# Antibody substitutions against a thioredoxin domain-containing protein

The target was a thioredoxin domain-containing protein from Ustilaginales, possibly a single domain of it.

Target sequence: MTLTSSTSIPSASLTGSTPQYLIFFSSGNPPWCPDCVDAQPAINHVFGSSTADAHTVLVDRPDWKSPDNIFRTQFSITCIPTITKMINGKEVARIEDAECKTIDSVTKFIQ

Starting antibody Fv: VH: QVQLQESGPGLVAPSQSLSITCTVSGFSLTRYKLNWVRQPPGKGLEWLGMINGYNITDYNSALKSRLSISKDNSKSQVFLKMNSLHTDDTARYYCARQLAYELDYWGQGTTLTVSS VL: DIVLTQSPASLSASVGETVTITCRASGNAKKYLAWYQQKQGKSPQLLVYYASKLADGVPSRFSGSGSGTQYSLKINSLQPEDFGSYYCQHLVFGPLTFGGGTKLEIK

All structures and binding effects described here were computed, and none was measured.

## CDR-H2 and the light-chain contacts

H:Asn52Ser + H:Tyr54Asn + H:Ile56Gln was predicted to be strongly deleterious relative to the starting design. (H: and L: mark the antibody's heavy and light chains, each numbered sequentially; unprefixed residues belong to the target.) In CDR-H2, H:Tyr54 had rested against Leu14, Gln74 and Phe75, H:Ile56 had lain against Gly89, and H:Asn52 had grazed Gln74. The mutant could not be placed reliably, perhaps because polar amides covered the greasy Leu14–Phe75 patch poorly.

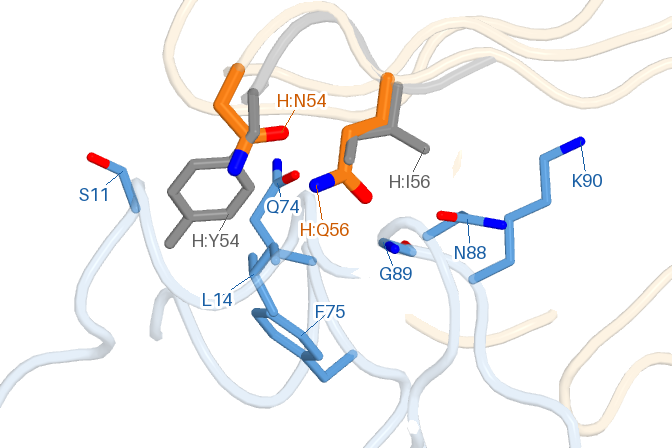
H:Tyr54Asn and H:Ile56Gln overlaid on the earlier pose near Leu14, Gln74, Phe75 and Gly89, with old side chains gray, new ones orange and target residues blue. Here and below, any dashes link polar atoms that lie close in one sampled model; the text follows the consensus of the predictions, so the two can differ.

H:Lys33Ser + H:Asp58Arg + L:Tyr32Thr also scored far below the start. H:Lys33 had hydrogen-bonded to the Gln74 backbone, H:Asp58 had formed a salt bridge with Lys90, and L:Tyr32 had hydrogen-bonded to Thr78 and Glu96. No dependable complex emerged, but the shorter residues probably lacked reach, and arginine would have set a positive charge beside Lys90.

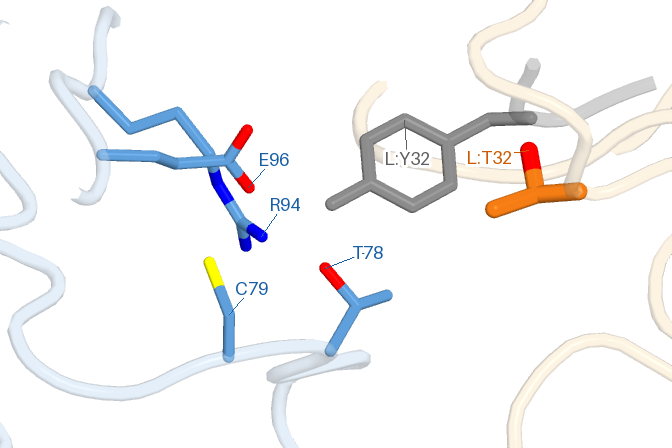
L:Tyr32Thr beside Thr78, Arg94 and Glu96.

With H:Tyr32Arg + H:Ile56Val + L:Phe93Tyr, predicted binding was much worse. H:Tyr32 in CDR-H1 had touched Thr73 and hydrogen-bonded to Asp68, while L:Phe93 in CDR-L3 had lain along the target strand from Glu91 to Arg94. Losing one ring or adding a hydroxyl to the other may have disturbed these fits, though the mutant's position was too uncertain to tell.

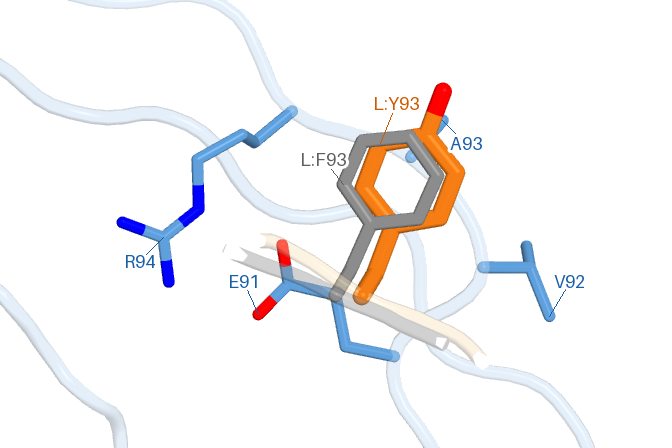
L:Phe93Tyr along the Glu91–Arg94 stretch.

H:Thr57Trp + H:Leu99Phe + L:Phe93Val was predicted to be highly deleterious and gave no trustworthy model. H:Thr57 had bonded to Lys90 through its backbone, and H:Leu99 had only brushed Pro67, Arg72 and Thr73. Large rings may have crowded those sites, while valine offered the strand far less surface than phenylalanine.

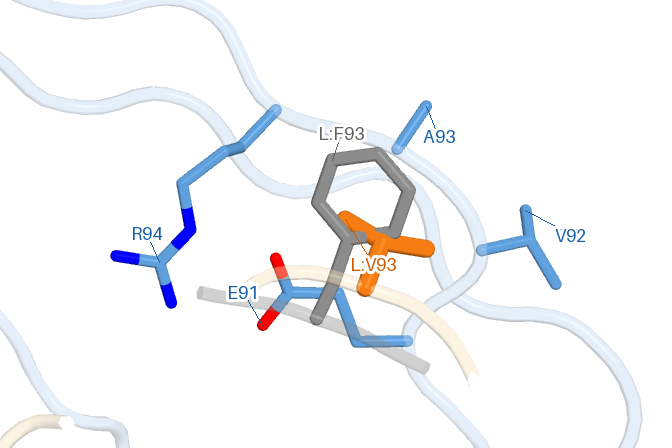
L:Phe93Val next to Glu91, Val92, Ala93 and Arg94.

H:Tyr54Lys + H:Thr57Ile + L:Tyr32Trp likewise fell far below the start, with its placement unresolved. Lysine brought a charge to the site facing Leu14 and Phe75, isoleucine removed a hydroxyl near Lys90, and tryptophan lacked the tyrosine hydroxyl suited to Thr78 and Glu96. Any of these could have contributed.

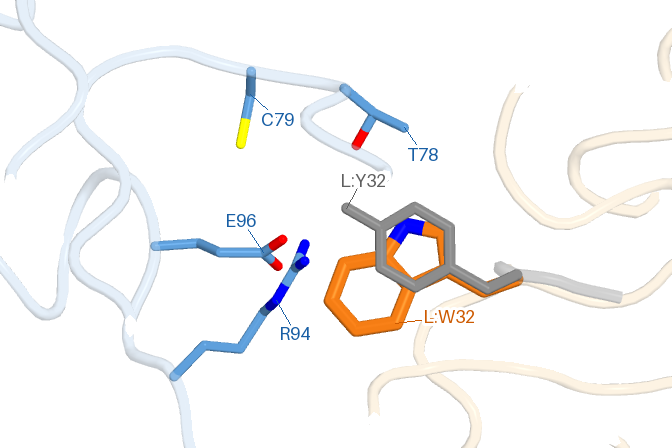
L:Tyr32Trp superimposed on the earlier pose near Thr78 and Glu96.

## CDR-H3 and the target loops

H:Ile56Leu + H:Thr57Gln + L:Val92Trp was predicted to bind worse, so the starting design remained the running best. The original residues had met Gly89, Lys90 and Arg94, respectively. Altered branching and added bulk may have fitted this edge poorly, but no reliable structure was available to show it.

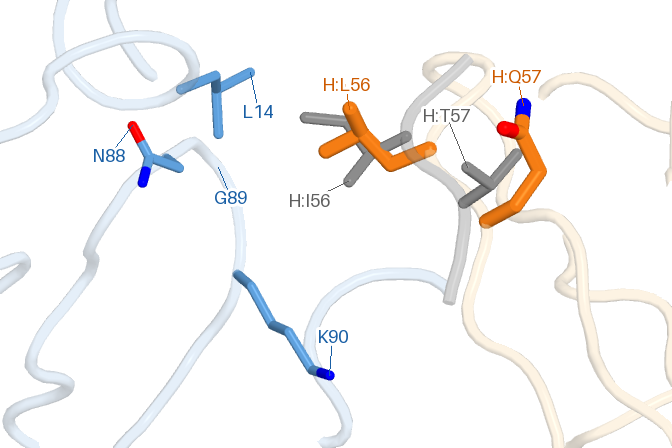
H:Ile56Leu and H:Thr57Gln near Leu14, Gly89 and Lys90.

H:Lys33Ile + H:Ala100Pro + L:Gly94Gln was predicted to be beneficial, and all three substitutions were carried into the running best. H:Ile33 still leaned on Gln74, without the lysine's hydrogen bond. In CDR-H3, H:Pro100 traded the alanine's backbone bond to Ser76 for close contact with Ser76 and Thr78. L:Gln94 grazed Lys90, where glycine had grazed Glu91. Elsewhere, H:Thr30 gained a backbone bond to Gln74 and H:Tyr101 reached Thr78, while L:Phe93 lost Ala93. Proline may have stiffened CDR-H3 against the target loop, although its contribution was not isolated.

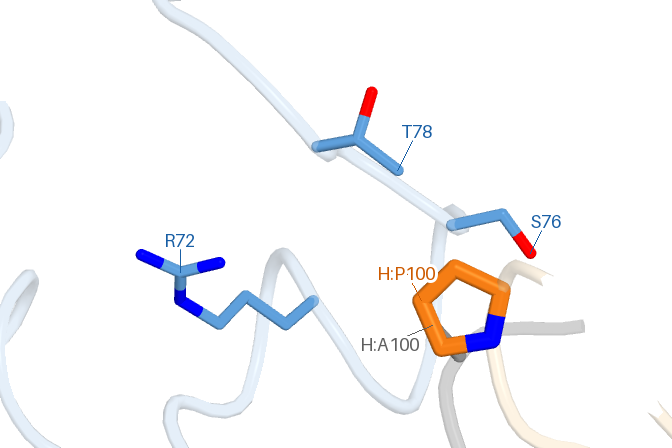
H:Ala100Pro beside Arg72, Ser76 and Thr78.

H:Gly53Pro + H:Tyr101Lys + L:Lys30Ile scored far below this new running best and could not be positioned with confidence. H:Gly53 had made a backbone hydrogen bond to Gln74, H:Tyr101 had covered Thr78, and L:Lys30 had bonded to the Arg94 backbone. Proline has no backbone NH and isoleucine no side-chain donor, so both bonds were plausibly at risk.

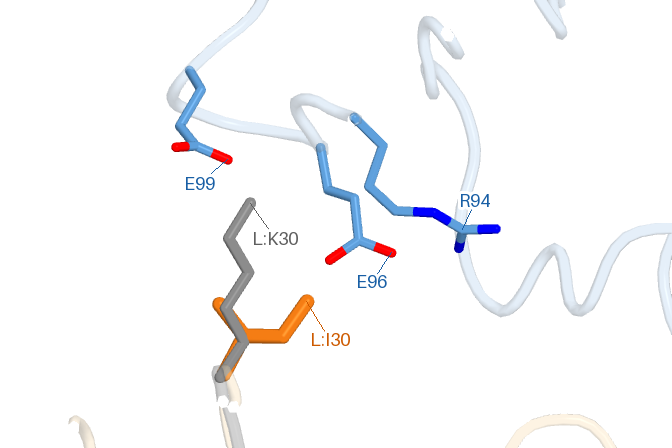
L:Lys30Ile laid over the earlier pose near Arg94, Glu96 and Glu99.

A large predicted loss also followed H:Tyr101Phe + L:Lys30Arg + L:Tyr32Gly. H:Phe101 preserved the contact with Thr78, and L:Arg30 exchanged the bond to Arg94 for a salt bridge with Glu99. L:Gly32, however, made no lasting contact where tyrosine had engaged Thr78 and Glu96, which made that missing side chain the likeliest cause.

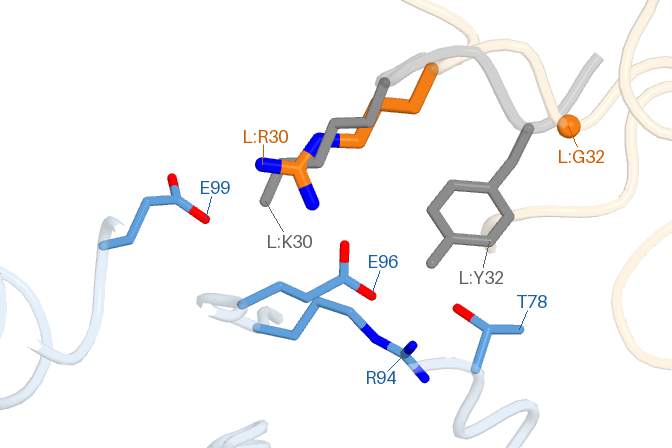
L:Lys30Arg and L:Tyr32Gly with Thr78, Arg94, Glu96 and Glu99.

H:Tyr32Asn + H:Ile33Gln + H:Pro100Tyr was predicted to bind much worse, and its arrangement on the target was unclear. The replaced residues had lain against Thr73, Gln74 and the Ser76–Thr78 loop. The amides gave up nonpolar surface, and tyrosine may have been too large for the space proline filled.

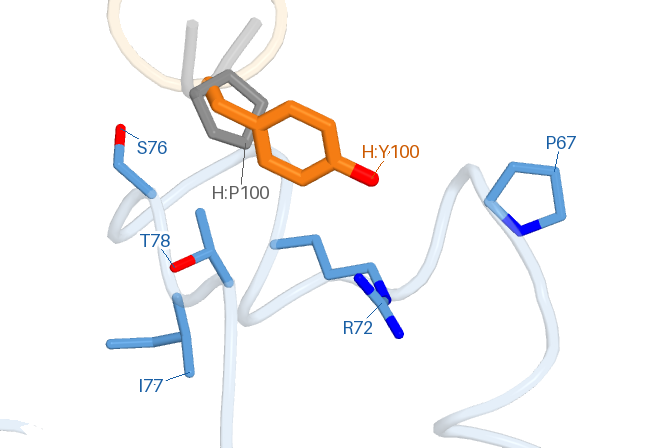
H:Pro100Tyr overlaid on the earlier pose near Arg72, Ser76 and Thr78.

## The aromatic positions and their neighbours

H:Tyr32Phe + H:Tyr54Phe + H:Gln98Asn was predicted to be roughly neutral and was not carried forward. H:Phe32 kept Thr73 and also touched Asp68, H:Phe54 retained Leu14, Gln74 and Phe75, and H:Asn98 stayed as marginal to Thr73 and Ser76 as glutamine had been. The rings therefore seemed to matter more than their hydroxyls.

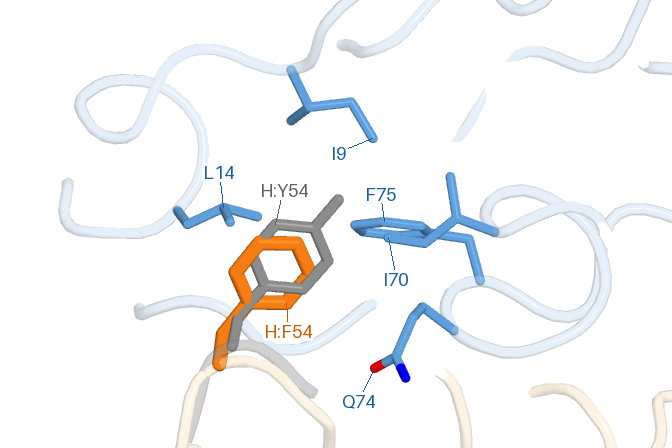
H:Tyr54Phe among Leu14, Gln74 and Phe75.

H:Tyr54Asp + H:Tyr101Ser + L:Tyr32Arg scored below the running best. H:Asp54 hydrogen-bonded to Gln74 but left Leu14 and Phe75, and H:Ser101 lost Thr78. L:Arg32 gave up Thr78 and Glu96 for a bond to Ser76, close to the like-charged Arg94. The backbone bonds from H:Thr30 and H:Arg31 to Gln74 also disappeared. The new polar contacts apparently did not repay these losses.

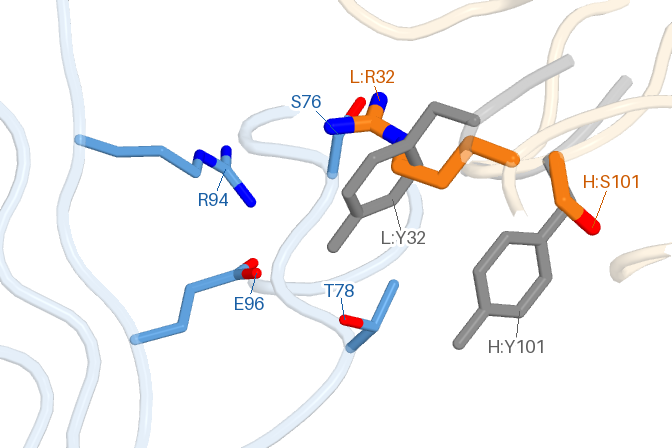
L:Tyr32Arg and H:Tyr101Ser near Ser76, Thr78, Arg94 and Glu96.

For H:Tyr54Asn + H:Pro100Phe + H:Tyr101Arg, the prediction was strongly deleterious, without a credible binding geometry. The ring facing Leu14 and Phe75 was again removed, and the residues against Ser76 and Thr78 gained bulk and charge. Both regions may have fitted less well as a result.

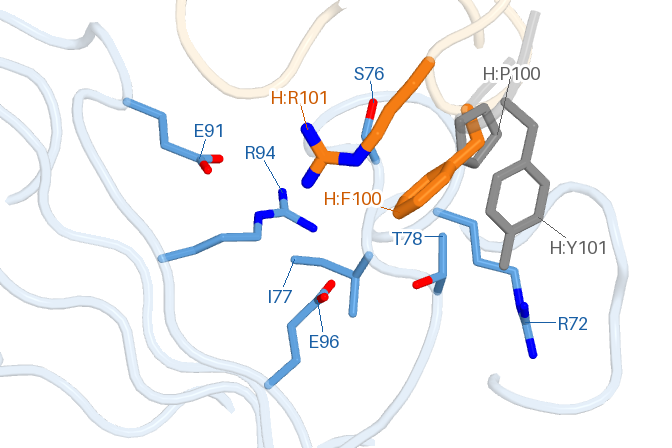
H:Pro100Phe and H:Tyr101Arg superimposed on the earlier pose near Ser76, Thr78 and Arg94.

H:Ile56Val + L:Tyr32Arg + L:Pro95Val scored above the running best and replaced it, with all three substitutions retained. H:Val56 touched Gly89 and Lys90, where isoleucine had touched Leu14 and Gly89. L:Arg32 lost the tyrosine's hydrogen bonds but formed a salt bridge with Glu96, despite the nearby Arg94. Neither residue at L:95 made steady target contact. Backbone bonds returned from H:Thr57 to Lys90 and from H:Pro100 to Ser76, and L:Phe93 gained Val92. The salt bridge may have helped, but H:Val56 and L:Arg32 had each appeared in a poorer mutant, so any benefit probably depended on their surroundings.

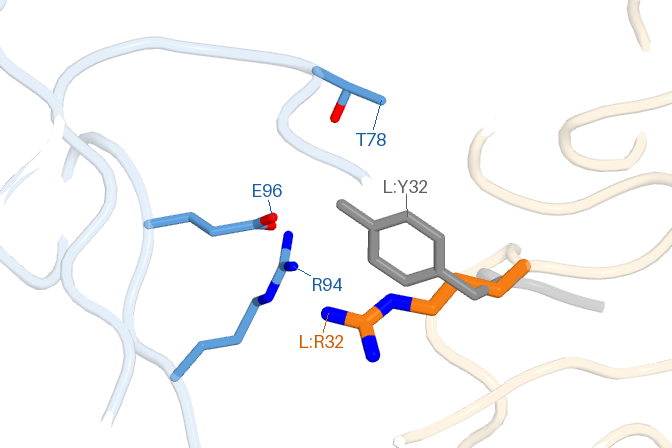
L:Tyr32Arg beside Thr78, Arg94 and Glu96.

H:Arg31Leu + H:Tyr32Val + H:Tyr54Phe was predicted to bind far worse than the updated running best and had no reliable placement. H:Arg31 had hydrogen-bonded to the Asp68 backbone, which a leucine side chain cannot do, and through its own backbone to Thr73 and Gln74. H:Tyr32 had covered Asp68 and Thr73. Since H:Phe54 had been tolerated earlier, the CDR-H1 substitutions were the stronger suspects.

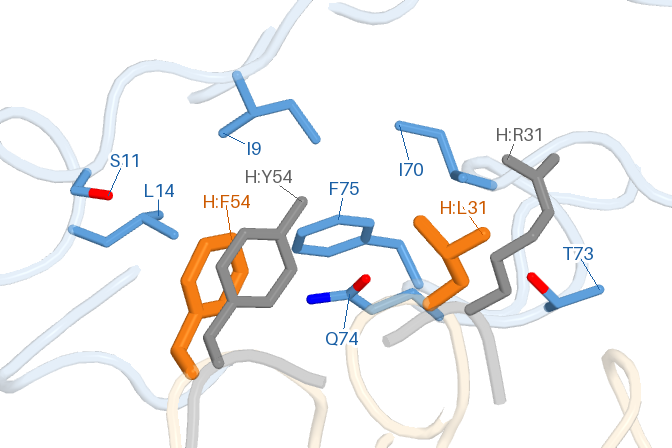
H:Tyr54Phe and H:Arg31Leu near Leu14, Thr73, Gln74 and Phe75.

## CDR-H2, CDR-L3 and the region around Lys90

H:Asn52Gly + H:Tyr54Phe + L:Gln94Asn scored far below the running best, and the complex was poorly defined. H:Asn52 had only brushed Gln74, H:Tyr54 had occupied its usual patch, and L:Gln94 had rested against Lys90. These contacts did not readily explain so large a drop, although glycine may have loosened CDR-H2 and asparagine may have fallen short of Lys90.

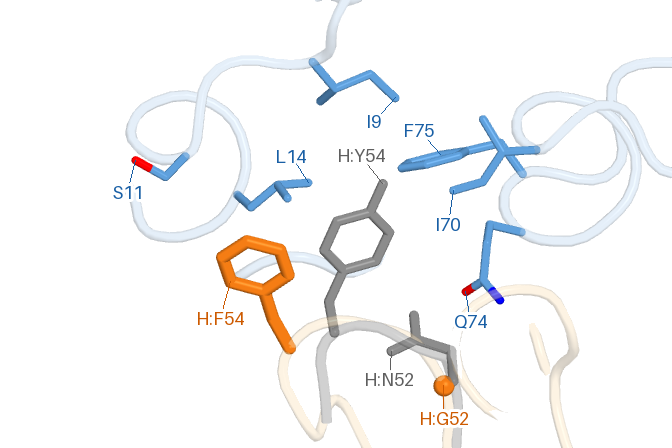
H:Tyr54Phe and H:Asn52Gly laid over the earlier pose near Leu14, Gln74 and Phe75.

H:Val56Ile + H:Pro100Ala + L:Gln94Gly, which restored three starting residues, was predicted to be deleterious. H:Ile56 touched Gly89 and Lys90 just as valine had. H:Ala100 kept the backbone bond to Ser76 and met Arg72, but lost the proline's fit against Ser76 and Thr78, while L:Gly94 lost Lys90. This suggested that H:Pro100, L:Gln94 or both had been contributing.

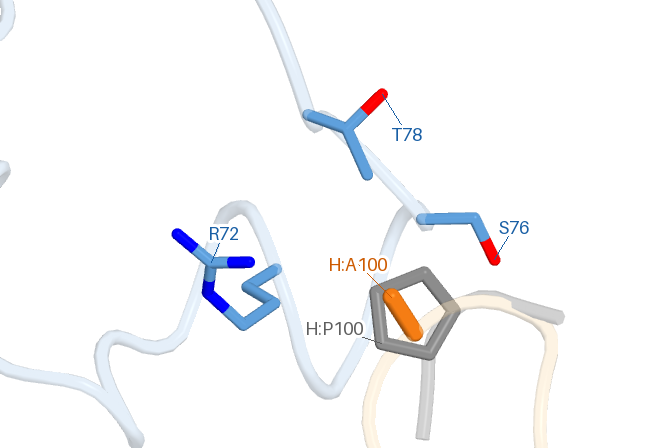
H:Pro100Ala with Arg72, Ser76 and Thr78.

## The interface as a whole

The best design overall carried H:Lys33Ile + H:Ile56Val + H:Ala100Pro + L:Tyr32Arg + L:Gly94Gln + L:Pro95Val. It was predicted to bind far better than the start, with a confidently modelled interface.

Final sequence: VH: QVQLQESGPGLVAPSQSLSITCTVSGFSLTRYILNWVRQPPGKGLEWLGMINGYNVTDYNSALKSRLSISKDNSKSQVFLKMNSLHTDDTARYYCARQLPYELDYWGQGTTLTVSS VL: DIVLTQSPASLSASVGETVTITCRASGNAKKRLAWYQQKQGKSPQLLVYYASKLADGVPSRFSGSGSGTQYSLKINSLQPEDFGSYYCQHLVFQVLTFGGGTKLEIK

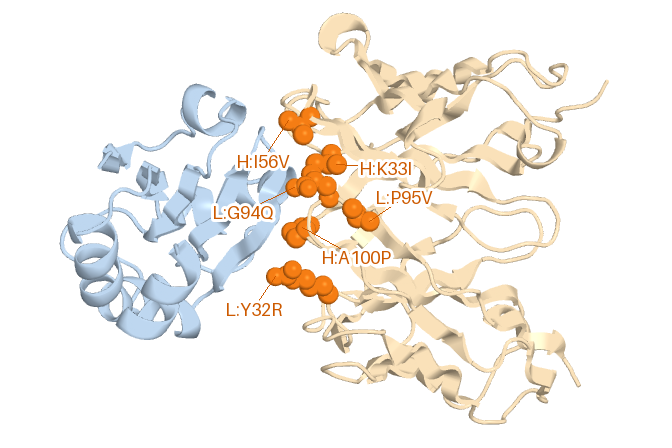
The final complex, with the target in pale blue, the antibody in pale orange and the side chains that differ from the start as orange spheres.

Because substitutions always came in groups, preferences at single positions remained inferences. Around Asp68, Thr73 and Gln74, the predictions favored a hydrogen-bonding arginine at H:31, an aromatic ring at H:32, isoleucine at H:33 and glycine at H:53. The Leu14–Phe75 patch appeared to need tyrosine or phenylalanine at H:54, and the Ser76–Thr78 loop suited a compact proline at H:100 beside a ring at H:101.

Along the target strand, the favored arrangement surrounded Lys90 with H:Val56, the H:Thr57 backbone, an acidic H:Asp58 and L:Gln94, and laid L:Phe93 over Glu91–Ala93. Glu96 was best met by a long hydrogen-bond donor at L:32, either tyrosine or a suitably placed arginine.

The predictions disfavored mutants with nonaromatic polar or charged residues at H:54, loss of the ring at H:32 or H:101, bulky rings at H:100, short side chains at L:32, or a positive charge at H:58 facing Lys90.